The target is the anti-sigma factor antagonist from an Armatimonadota bacterium.

Target sequence: MNLRVEVDRDMPSPEMVIVRVEGEVDVYTSPRLKQEIVEQLNDGKTRIIVDLNSVEYLDSTALGVLIGGLKRARERGGDLQLICNNARILRIFEITGLTRIFQIHRSREEALAAPR

Starting nanobody, numbered sequentially rather than by an antibody scheme: QVQLQESGGGLVQAGGSLRLSCAASGNNFVFLNMGWYRQAPGKERELVAGIALYGRPYYADSVKGRFTISRDNAKNTVYLQMNSLKPEDTAVYYCAVVALDQARGYEIKAYWGQGTQVTVSS

Computed backbone of the complex, before any changes:
């Protein structure tokens, strides 16, 4: 049950950050992802992009963290978006209906090219 | 609204088994984590076991190897098989469900059952 969270601030704008997640996001590890998202918001990042392309396991515990992060970002006039090209992980968002509220990019390049 | 229907429980001798169940219902809800907490007299409510939607179960250390949680996603029902029961397992067991409200801004809230008494005699 290993989770690694890496923050990349080398972005086109100062309010933007990519949070890269590697490994497993479950009940034991999701608090660390939540803490990182909250820290980025407290550091003034209002456009947070969570990169899930290196996630090996994700269950509904992670969805709660991501929805909470989205709401916190939107309260500050920003957004929380995702990067995911893994069909199995994407299916979890589809069956819960969350593709309706998250903008999900397939790659880092797509996310950085997108308008707000 | 979310409704929880709990069943099971009762009195059993040490070494025995019981099975709890909890069925969740509600229009426009997705039930994410489901499971049980328990509260013995004079103690704080503590996690017993839970299971995420399309995910793996998790357990308190005190019940690992003795309790098994599972869920039927089509029925939104969670089951707790309690084996090798000990007197210290005596408590009120509360079904706990984390639900996503798809109709009201994707709000996430916890819902609790009324509780089921489990008593383990020596």
């Amino acid at each position: 049950m290993n989770l690694r969270v890496e923050v990349d601030r080398d972005m086109p704008s100062p309010e933007m950050v990519i949070v890269r997640v590697e490994g497993e996001v479950d009940v034991y590890t999701s608090p660390r992802l939540k803490q990182e998202i909250v820290e980025q918001l407290n550091d003034g990042k209002t456009r947070i992009i969570v990169d899930l392309n290196s996630v090996e396991y994700l269950d509904s515990t992670a969805l709660g963290v991501l929805i909470g992060g989205l709401k916190r970002a939107r309260e500050r006039g920003g957004d929380l978006q995702l990067i995911c090209n893994n069909a199995r992980i994407l299916r979890i968002f589809e069956i819960t209906g969350l593709t309706r509220i998250f903008q999900i990019h397939r790659s880092r390049e797509e996310a950085l090219a997108a308008p707000r | 609204q979310v409704q929880l229907q709990e069943s099971g429980g009762g009195l059993v001798q040490a070494g025995g088994s019981l099975r709890l169940s909890c069925a969740a219902s509600g229009n426009n809800f997705v039930f994410l984590n489901m499971g049980w907490y328990r509260q013995a007299p004079g103690k704080e409510r503590e996690l017993v076991a839970g299971i995420a939607l399309y995910g793996r179960p998790y357990y308190a250390d005190s019940v690992k190897g003795r309790f098994t949680i599972s869920r039927d996603n089509a029925k939104n029902t969670v089951y707790l098989q309690m084996n090798s029961l000990k007197p210290e397992d005596t408590a009120v067991y509360y079904c706990a469900v984390v639900a996503l409200d798809q109709a009201r801004g994707y709000e996430i809230k916890a819902y609790w059952g009324q509780g089921t008494q489990v008593t383990v005699s020596s």

All structures and outcomes here are computational predictions, untested by experiment.

## Trial 1

The binder receives Leu32Gly in CDR1 and Tyr106Pro in CDR3. Leu32 rests on target Ser60, while Tyr106 lies against target Leu98 and Ile101 and hydrogen-bonds to the backbone of target Gly97.

Benchmarked against the starting design, the variant ranks far lower for predicted binding, so the start remains the working design. No reliable pose emerges. Both mutations remove contact surface, and they may also change the shapes of the loops.

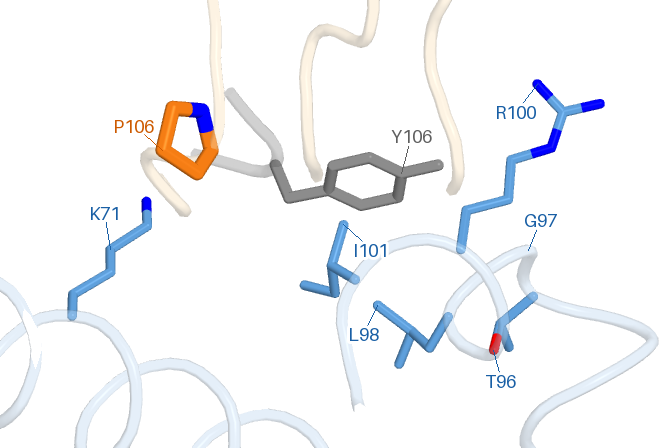
Tyr106Pro overlaid on the earlier pose near target Gly97, Leu98 and Ile101, with the old side chain gray, the new one orange and target residues blue. Each close-up shows one of several predicted models, with close polar atoms joined by dashes; the discussion ignores those that don't recur across predictions.

## Trial 2

Asn33Ala, Ala52Ser, Tyr58Lys and Gln102Tyr are combined. Asn33 hydrogen-bonds to target Ser60, and Gln102 to the backbone of target Thr96. In CDR2, Ala52 touches target Asp59, and Tyr58 meets target Val27 and Tyr28.

Put simply, this binder is predicted to stick less tightly, and it is dropped. All four new side chains only graze the target. Binder Tyr54 moves from target Ile95 to Tyr57, and binder Arg56 loses its salt bridge to target Asp26. The lost interactions probably outweigh the additions, which include binder Leu32 reaching target Leu63.

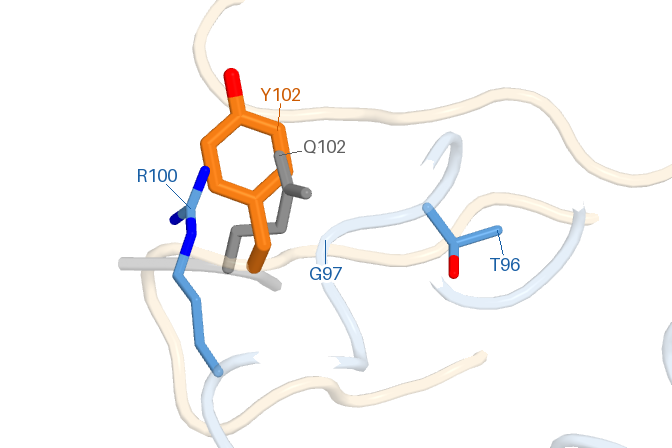
Gln102Tyr beside target Thr96, Gly97 and Arg100.

## Trial 3

Asn33Ala and Tyr58Lys now appear as a pair, replacing the amide bonded to target Ser60 and the ring against target Val27 and Tyr28.

They leave the modelled hold looser than that of the working design and are discarded. Ala33 scarcely reaches target Ser60, whereas Lys58 keeps both of the ring's partners and adds a salt bridge to target Asp26. That charge pair apparently cannot make up for losing the amide, the ring or both.

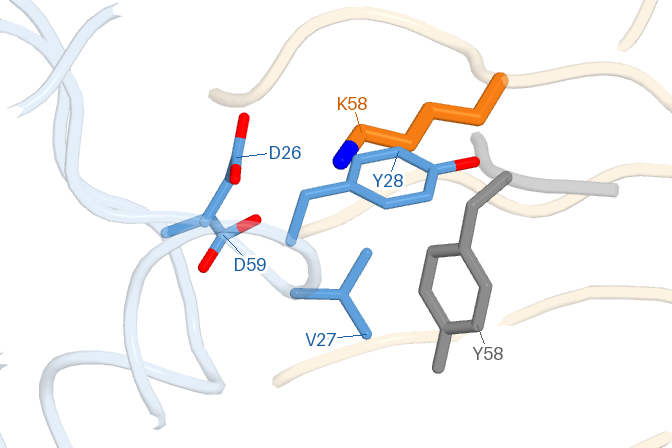
Tyr58Lys with target Asp26, Val27 and Tyr28.

## Trial 4

Leu32His and Leu53Pro alter two binder neighbours of target Ser60. Leu32 sits against it, and Leu53 in CDR2 makes a backbone hydrogen bond to it.

The computed consequence for complex formation is a large loss, and neither mutation is kept. The variant cannot be placed with confidence. Proline lacks a backbone NH and restricts loop geometry, while histidine is more polar than leucine, so either could be responsible.

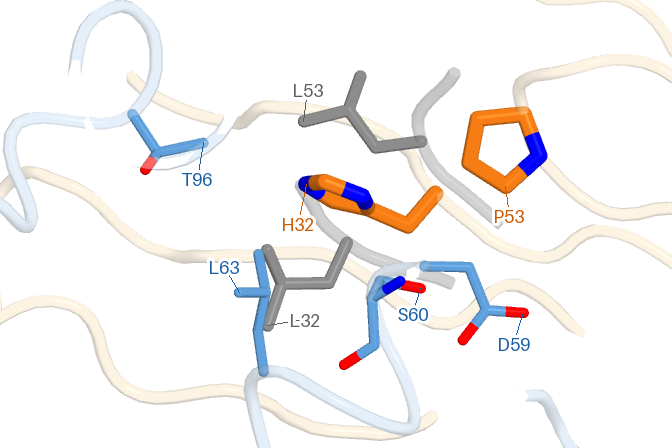
Leu32His and Leu53Pro near target Asp59, Ser60, Leu63 and Thr96.

## Trial 5

Gln102Leu and Tyr106Phe both fall in CDR3. Gln102 and Tyr106 hydrogen-bond to the target backbone at Thr96 and Gly97, respectively, and the tyrosine also contacts target Leu98 and Ile101.

The pair is expected to strengthen the complex, and the variant becomes the working design. Phe106 lies against target Gly97, Leu98 and Ile101, while Leu102 only brushes target Thr96 and Arg100. Both hydrogen bonds disappear, suggesting that nonpolar packing matters more on this patch, although the two mutations' contributions cannot be separated.

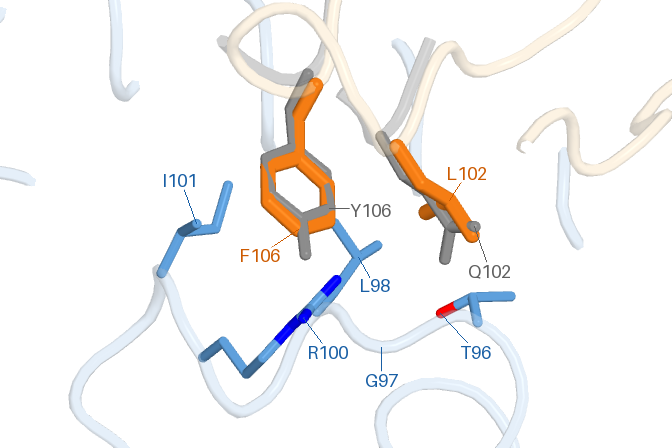
Tyr106Phe and Gln102Leu with target Thr96, Gly97, Leu98, Arg100 and Ile101.

## Trial 6

The mutations are Leu32Asp, Tyr54Trp, Arg56Gln and Phe106Tyr. Leu32 touches target Ser60, Tyr54 touches target Ile95, and Phe106 covers the target's Leu98 patch. Arg56 rests on target Tyr57 and forms salt bridges with target Glu24 and Asp26.

The set is strongly unfavorable for predicted binding and is rejected. Its position on the target is uncertain. Adding a negative charge and removing a positive one near the target's acidic residues is a plausible cause.

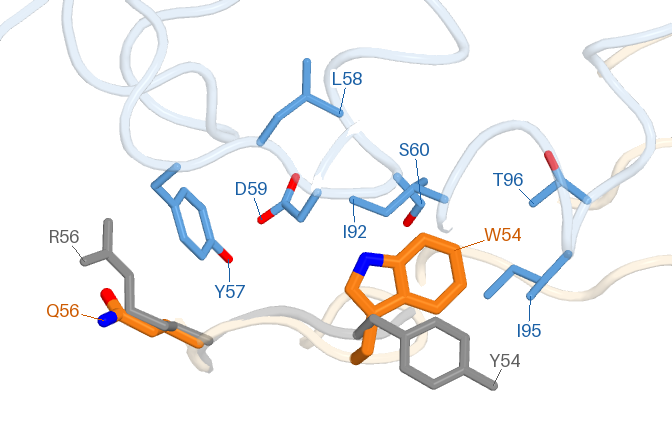
Tyr54Trp and Arg56Gln overlaid on the earlier pose near target Tyr57, Asp59, Ile92 and Ile95.

## Trial 7

Asn33Leu, Ala52Ser, Tyr54Leu and Phe106Tyr are made together. Asn33 now hydrogen-bonds to target Ser60 and Thr61. The other three positions meet the target at Asp59, Ile95 and the Leu98 patch, respectively.

Compared with the working design, the variant ranks much lower for predicted binding and is set aside. No dependable complex is found. A bulkier, nonpolar residue at position 33 may fit poorly beside two target hydroxyl groups, but this trial does not isolate it.

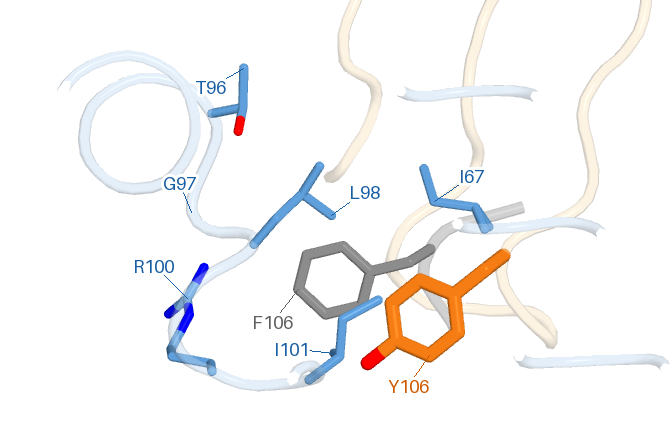
Phe106Tyr with target Ile67, Gly97, Leu98 and Ile101.

## Trial 8

This variant carries Asn28Gly, Ala52Ser, Tyr54Leu and Leu102Gln. Asn28 in CDR1 has no consistent target partner. Ala52 touches target Asp59, Tyr54 touches target Ile95, and Leu102 skims target Thr96 and Arg100.

The binder is predicted to stick more tightly, and all four mutations enter the working design. Ser52 meets target Tyr57, Leu54 lies against target Arg88 and Ile92, and Gln102 regains its bond to the backbone of target Thr96. Gly28 still has no steady contact.

The pose also shifts. Binder Leu32, Leu53 and Val98 gain contacts with target Leu63, Ile95 and Ser60, respectively, while binder Asn33 and Leu53 lose their hydrogen bonds to the target. Better nonpolar packing against the target helices may explain the gain, which belongs to the set as a whole.

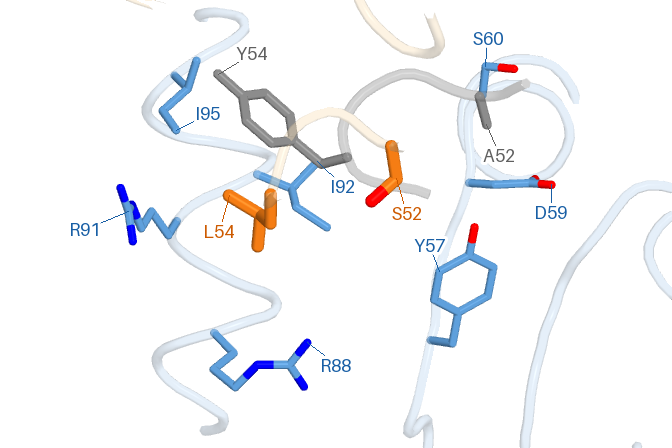
Tyr54Leu and Ala52Ser among target Tyr57, Asp59, Arg88, Ile92 and Ile95.

## Trial 9

Leu32Trp replaces the side chain against target Ser60 and Leu63, and Phe106Met replaces the ring on target Gly97, Leu98 and Ile101.

The modelled hold becomes far looser, so the working design stands. The variant finds no well-defined pose. Tryptophan may be too large for its site, and flexible methionine may substitute poorly for a flat ring, even though both are hydrophobic.

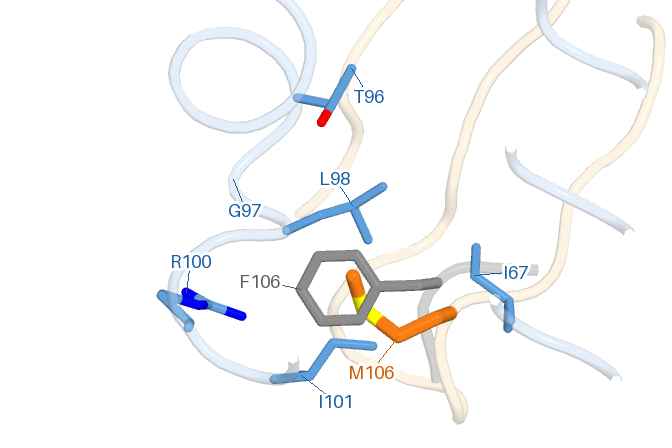
Phe106Met near target Ile67, Gly97, Leu98 and Ile101.

## Trial 10

Leu54Tyr is paired with Phe106Arg. Leu54 contacts target Arg88 and Ile92, and Phe106 occupies the target's Leu98 patch.

For complex formation, the predicted result is a large loss, and the pair is dropped. No trustworthy placement results. A charge on the nonpolar patch is the likelier cause, since earlier working designs accommodate Tyr54, albeit before the pose shifts.

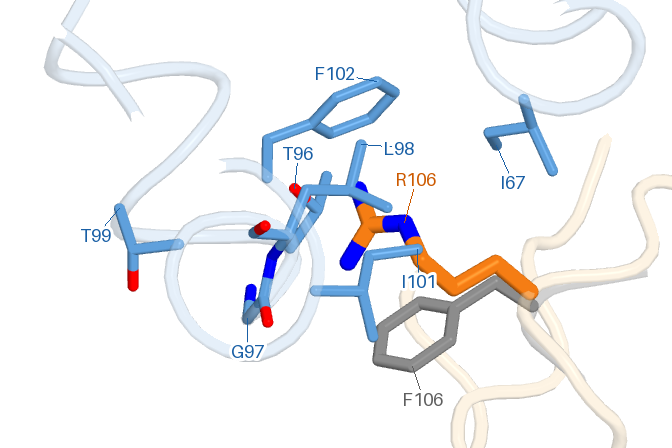
Phe106Arg overlaid on the earlier pose near target Ile67, Leu98, Ile101 and Phe102.

## Trial 11

Leu32Glu, Leu53Asp, Arg56His and Ile108Asn span all three CDRs. Leu32 contacts target Ser60 and Leu63, Leu53 contacts target Ile95, and Ile108 contacts target Leu63 and Ile67. Arg56 pairs with target Glu24 and leans on target Tyr57.

These mutations are expected to weaken the complex greatly and are not retained. The binding geometry is unresolved. Charged or polar groups replace three hydrophobic side chains and are probably costly to bury against the target helices. Histidine is also unlikely to sustain the salt bridge.

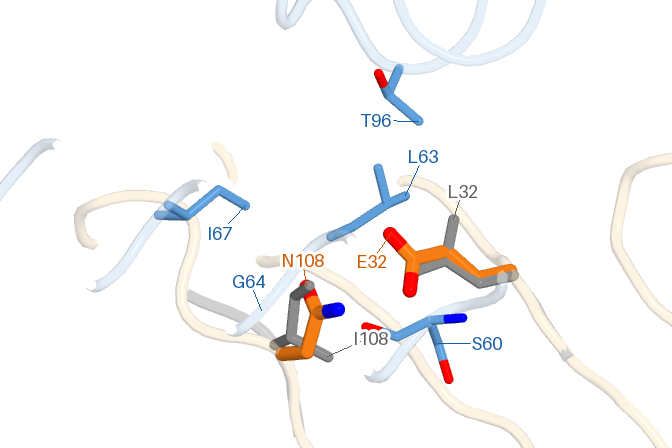
Leu32Glu and Ile108Asn overlaid on the earlier pose near target Ser60, Leu63, Gly64 and Ile67.

## Trial 12

Phe29Leu in CDR1 accompanies Val98Ala in CDR3. Phe29 makes no persistent target contact, and Val98 sits against target Ser60.

The pair is favorable for predicted binding and joins the working design. Leu29 likewise has no regular partner, and Ala98 only grazes target Ser60, but binder Asn33 gains a hydrogen bond to that serine's backbone. The smaller alanine may let Asn33 settle into place, though an effect of Leu29 on loop shape is also possible.

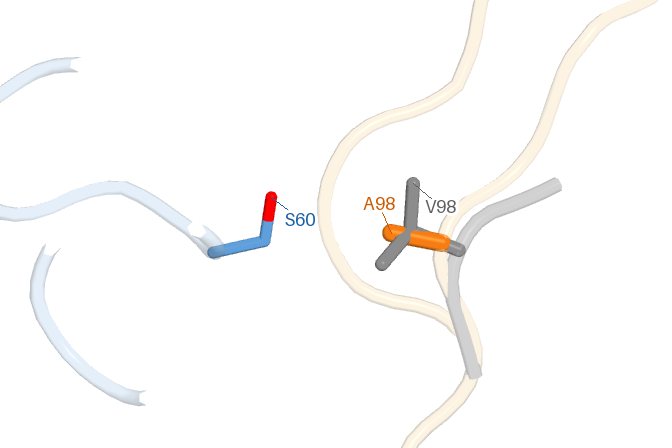
Val98Ala beside target Ser60.

## Trial 13

Leu53Ile and Arg56Ser both lie in CDR2. Leu53 rests on target Ile95, while Arg56 forms the salt bridge to target Glu24 and contacts target Tyr57.

Set against the working design, the variant ranks far lower for computed binding and is discarded. It has no convincing pose. Serine offers neither the charge nor the reach of arginine, a likely cause, although isoleucine's different branching could contribute.

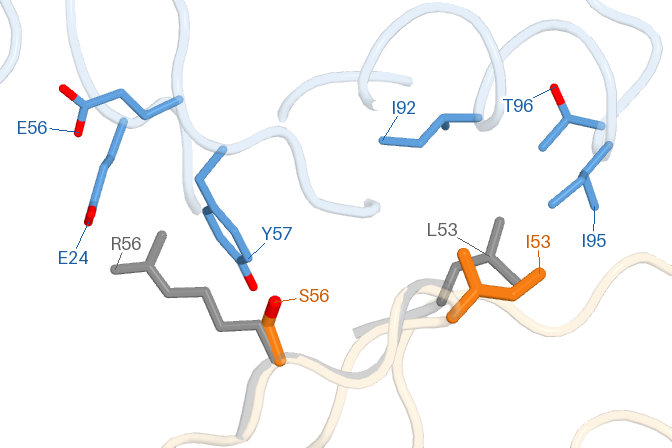
Leu53Ile and Arg56Ser overlaid on the earlier pose near target Glu24, Tyr57 and Ile95.

## Trial 14

Leu32Trp, Leu53Ile, Leu54Val and Tyr58Ile are introduced. Leu32 meets target Ser60 and Leu63, Leu53 meets target Ile95, and Leu54 meets target Ile92. Tyr58 now only brushes target Tyr57.

In short, the binder is predicted to stick much less tightly, and the working design is unchanged. No pose is well supported. Tryptophan may again crowd position 32, and three side chains that branch close to the backbone may distort CDR2.

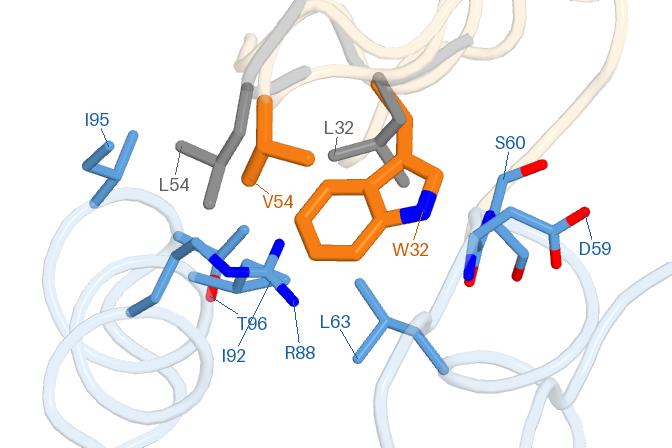
Leu32Trp and Leu54Val overlaid on the earlier pose near target Ser60, Leu63, Ile92 and Ile95.

## Trial 15

Asn33Gln and Tyr58Glu come together. Asn33 lies against target Ser60 and bonds to its backbone, while Tyr58 makes marginal contact with target Tyr57.

They leave the predicted hold far looser and are rejected. The model cannot settle on a complex. Glutamine may be too long for the space beside target Ser60, and glutamate may be repelled by nearby acidic target residues.

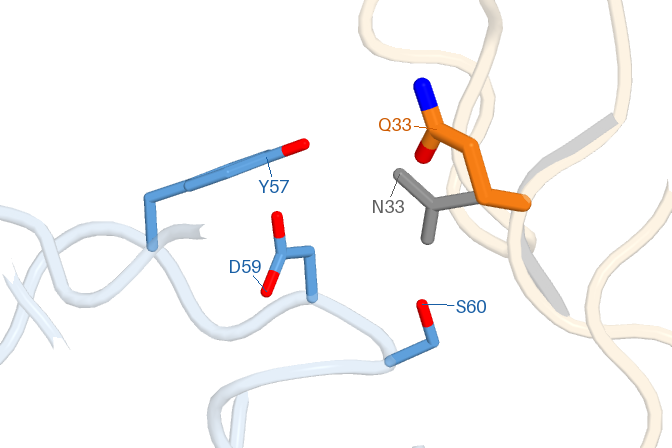
Asn33Gln overlaid on the earlier pose near target Tyr57, Asp59 and Ser60.

## Trial 16

Arg56Gln is combined with Leu100Arg. Arg56 engages target Glu24 and Tyr57, and Leu100 in CDR3 nestles against target Thr96 and Leu98.

The modelled effect on complex formation is a large loss, so neither is carried forward. The binder adopts a different pose, with Gln56 just reaching target Arg9 and Arg100 lacking a stable partner. Removing the salt bridge while placing a charge at a nonpolar contact probably disfavors the previous arrangement.

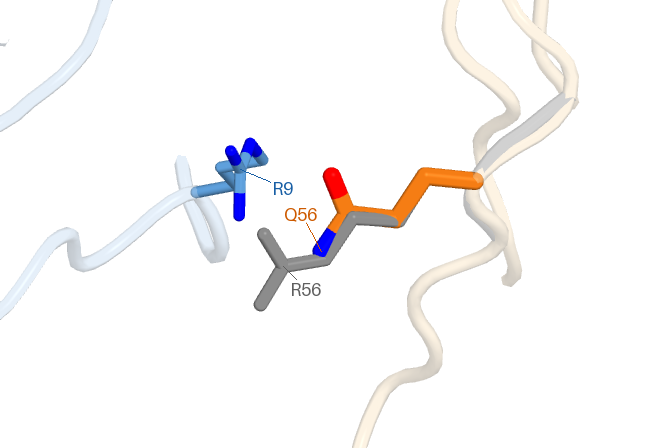
Arg56Gln near target Arg9, with the old binder overlaid on the new pose.

## Trial 17

Leu32Ile is made with Gly105Ala. Leu32 contacts target Ser60 and Leu63, and Gly105 in CDR3 lightly touches target Ile67.

The pair is expected to leave the strength of the complex about the same, and the working design is kept. Ile32 preserves both contacts, and Ala105 makes a backbone hydrogen bond to target Lys71 with no evident net benefit. Position 32 appears to accept another aliphatic side chain of the same size.

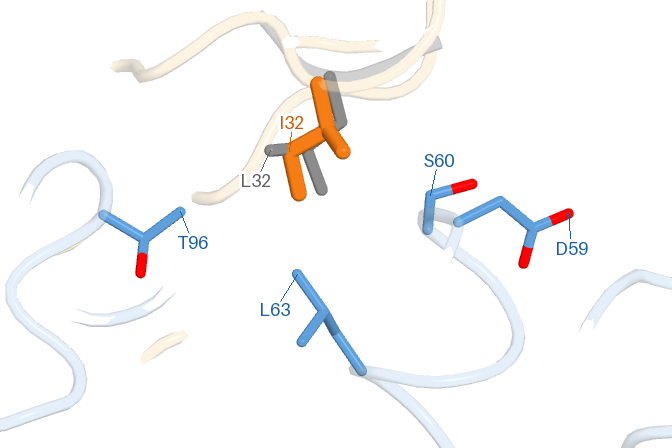
Leu32Ile with target Asp59, Ser60, Leu63 and Thr96.

## The resulting design

The best design overall is that of trial 12, which ranks far above the start for predicted binding and has a confidently modelled interface. It carries Asn28Gly, Phe29Leu, Ala52Ser, Tyr54Leu, Val98Ala and Tyr106Phe.

Final sequence: QVQLQESGGGLVQAGGSLRLSCAASGNGLVFLNMGWYRQAPGKERELVAGISLLGRPYYADSVKGRFTISRDNAKNTVYLQMNSLKPEDTAVYYCAVAALDQARGFEIKAYWGQGTQVTVSS

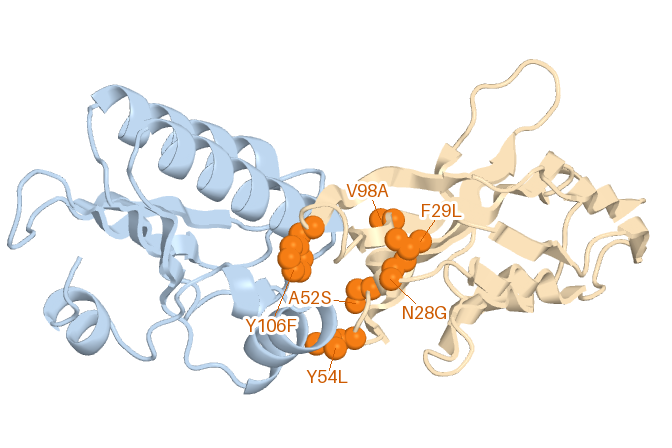
The whole final complex, with the target pale blue, the binder pale orange and side chains that differ from the start as orange spheres.

## What the predictions favor

The predictions favor closely fitted nonpolar side chains against the target helices. Binder position 32 suits leucine or isoleucine beside target Ser60 and Leu63, and binder Leu53 and Leu54 cover target Ile95 and Ile92. In CDR3, Leu100 meets target Thr96 and Leu98, the Phe106 ring covers target Gly97, Leu98 and Ile101, and Ile108 meets target Leu63 and Ile67. Binder Val30 adds a contact with target Thr96.

A few polar residues complete the favored interface. Binder Arg56 supplies a long, positive side chain for target Glu24 and shares target Tyr57 with binder Ser52. Binder Asn33 and Gln102 bond to the target backbone at Ser60 and Thr96, though the latter bond appears dispensable. A small residue at binder position 98 may leave room for Asn33.

The predictions disfavor variants with charges at binder positions 32, 53, 100 or 106, glycine or a ring at 32, proline at 53 or 106, or any tested replacement of Asn33, Arg56 or Tyr58. Because every trial changes several residues, these preferences are inferences from combinations. Together they favor matching size and shape on the nonpolar surface while keeping the salt bridge to target Glu24.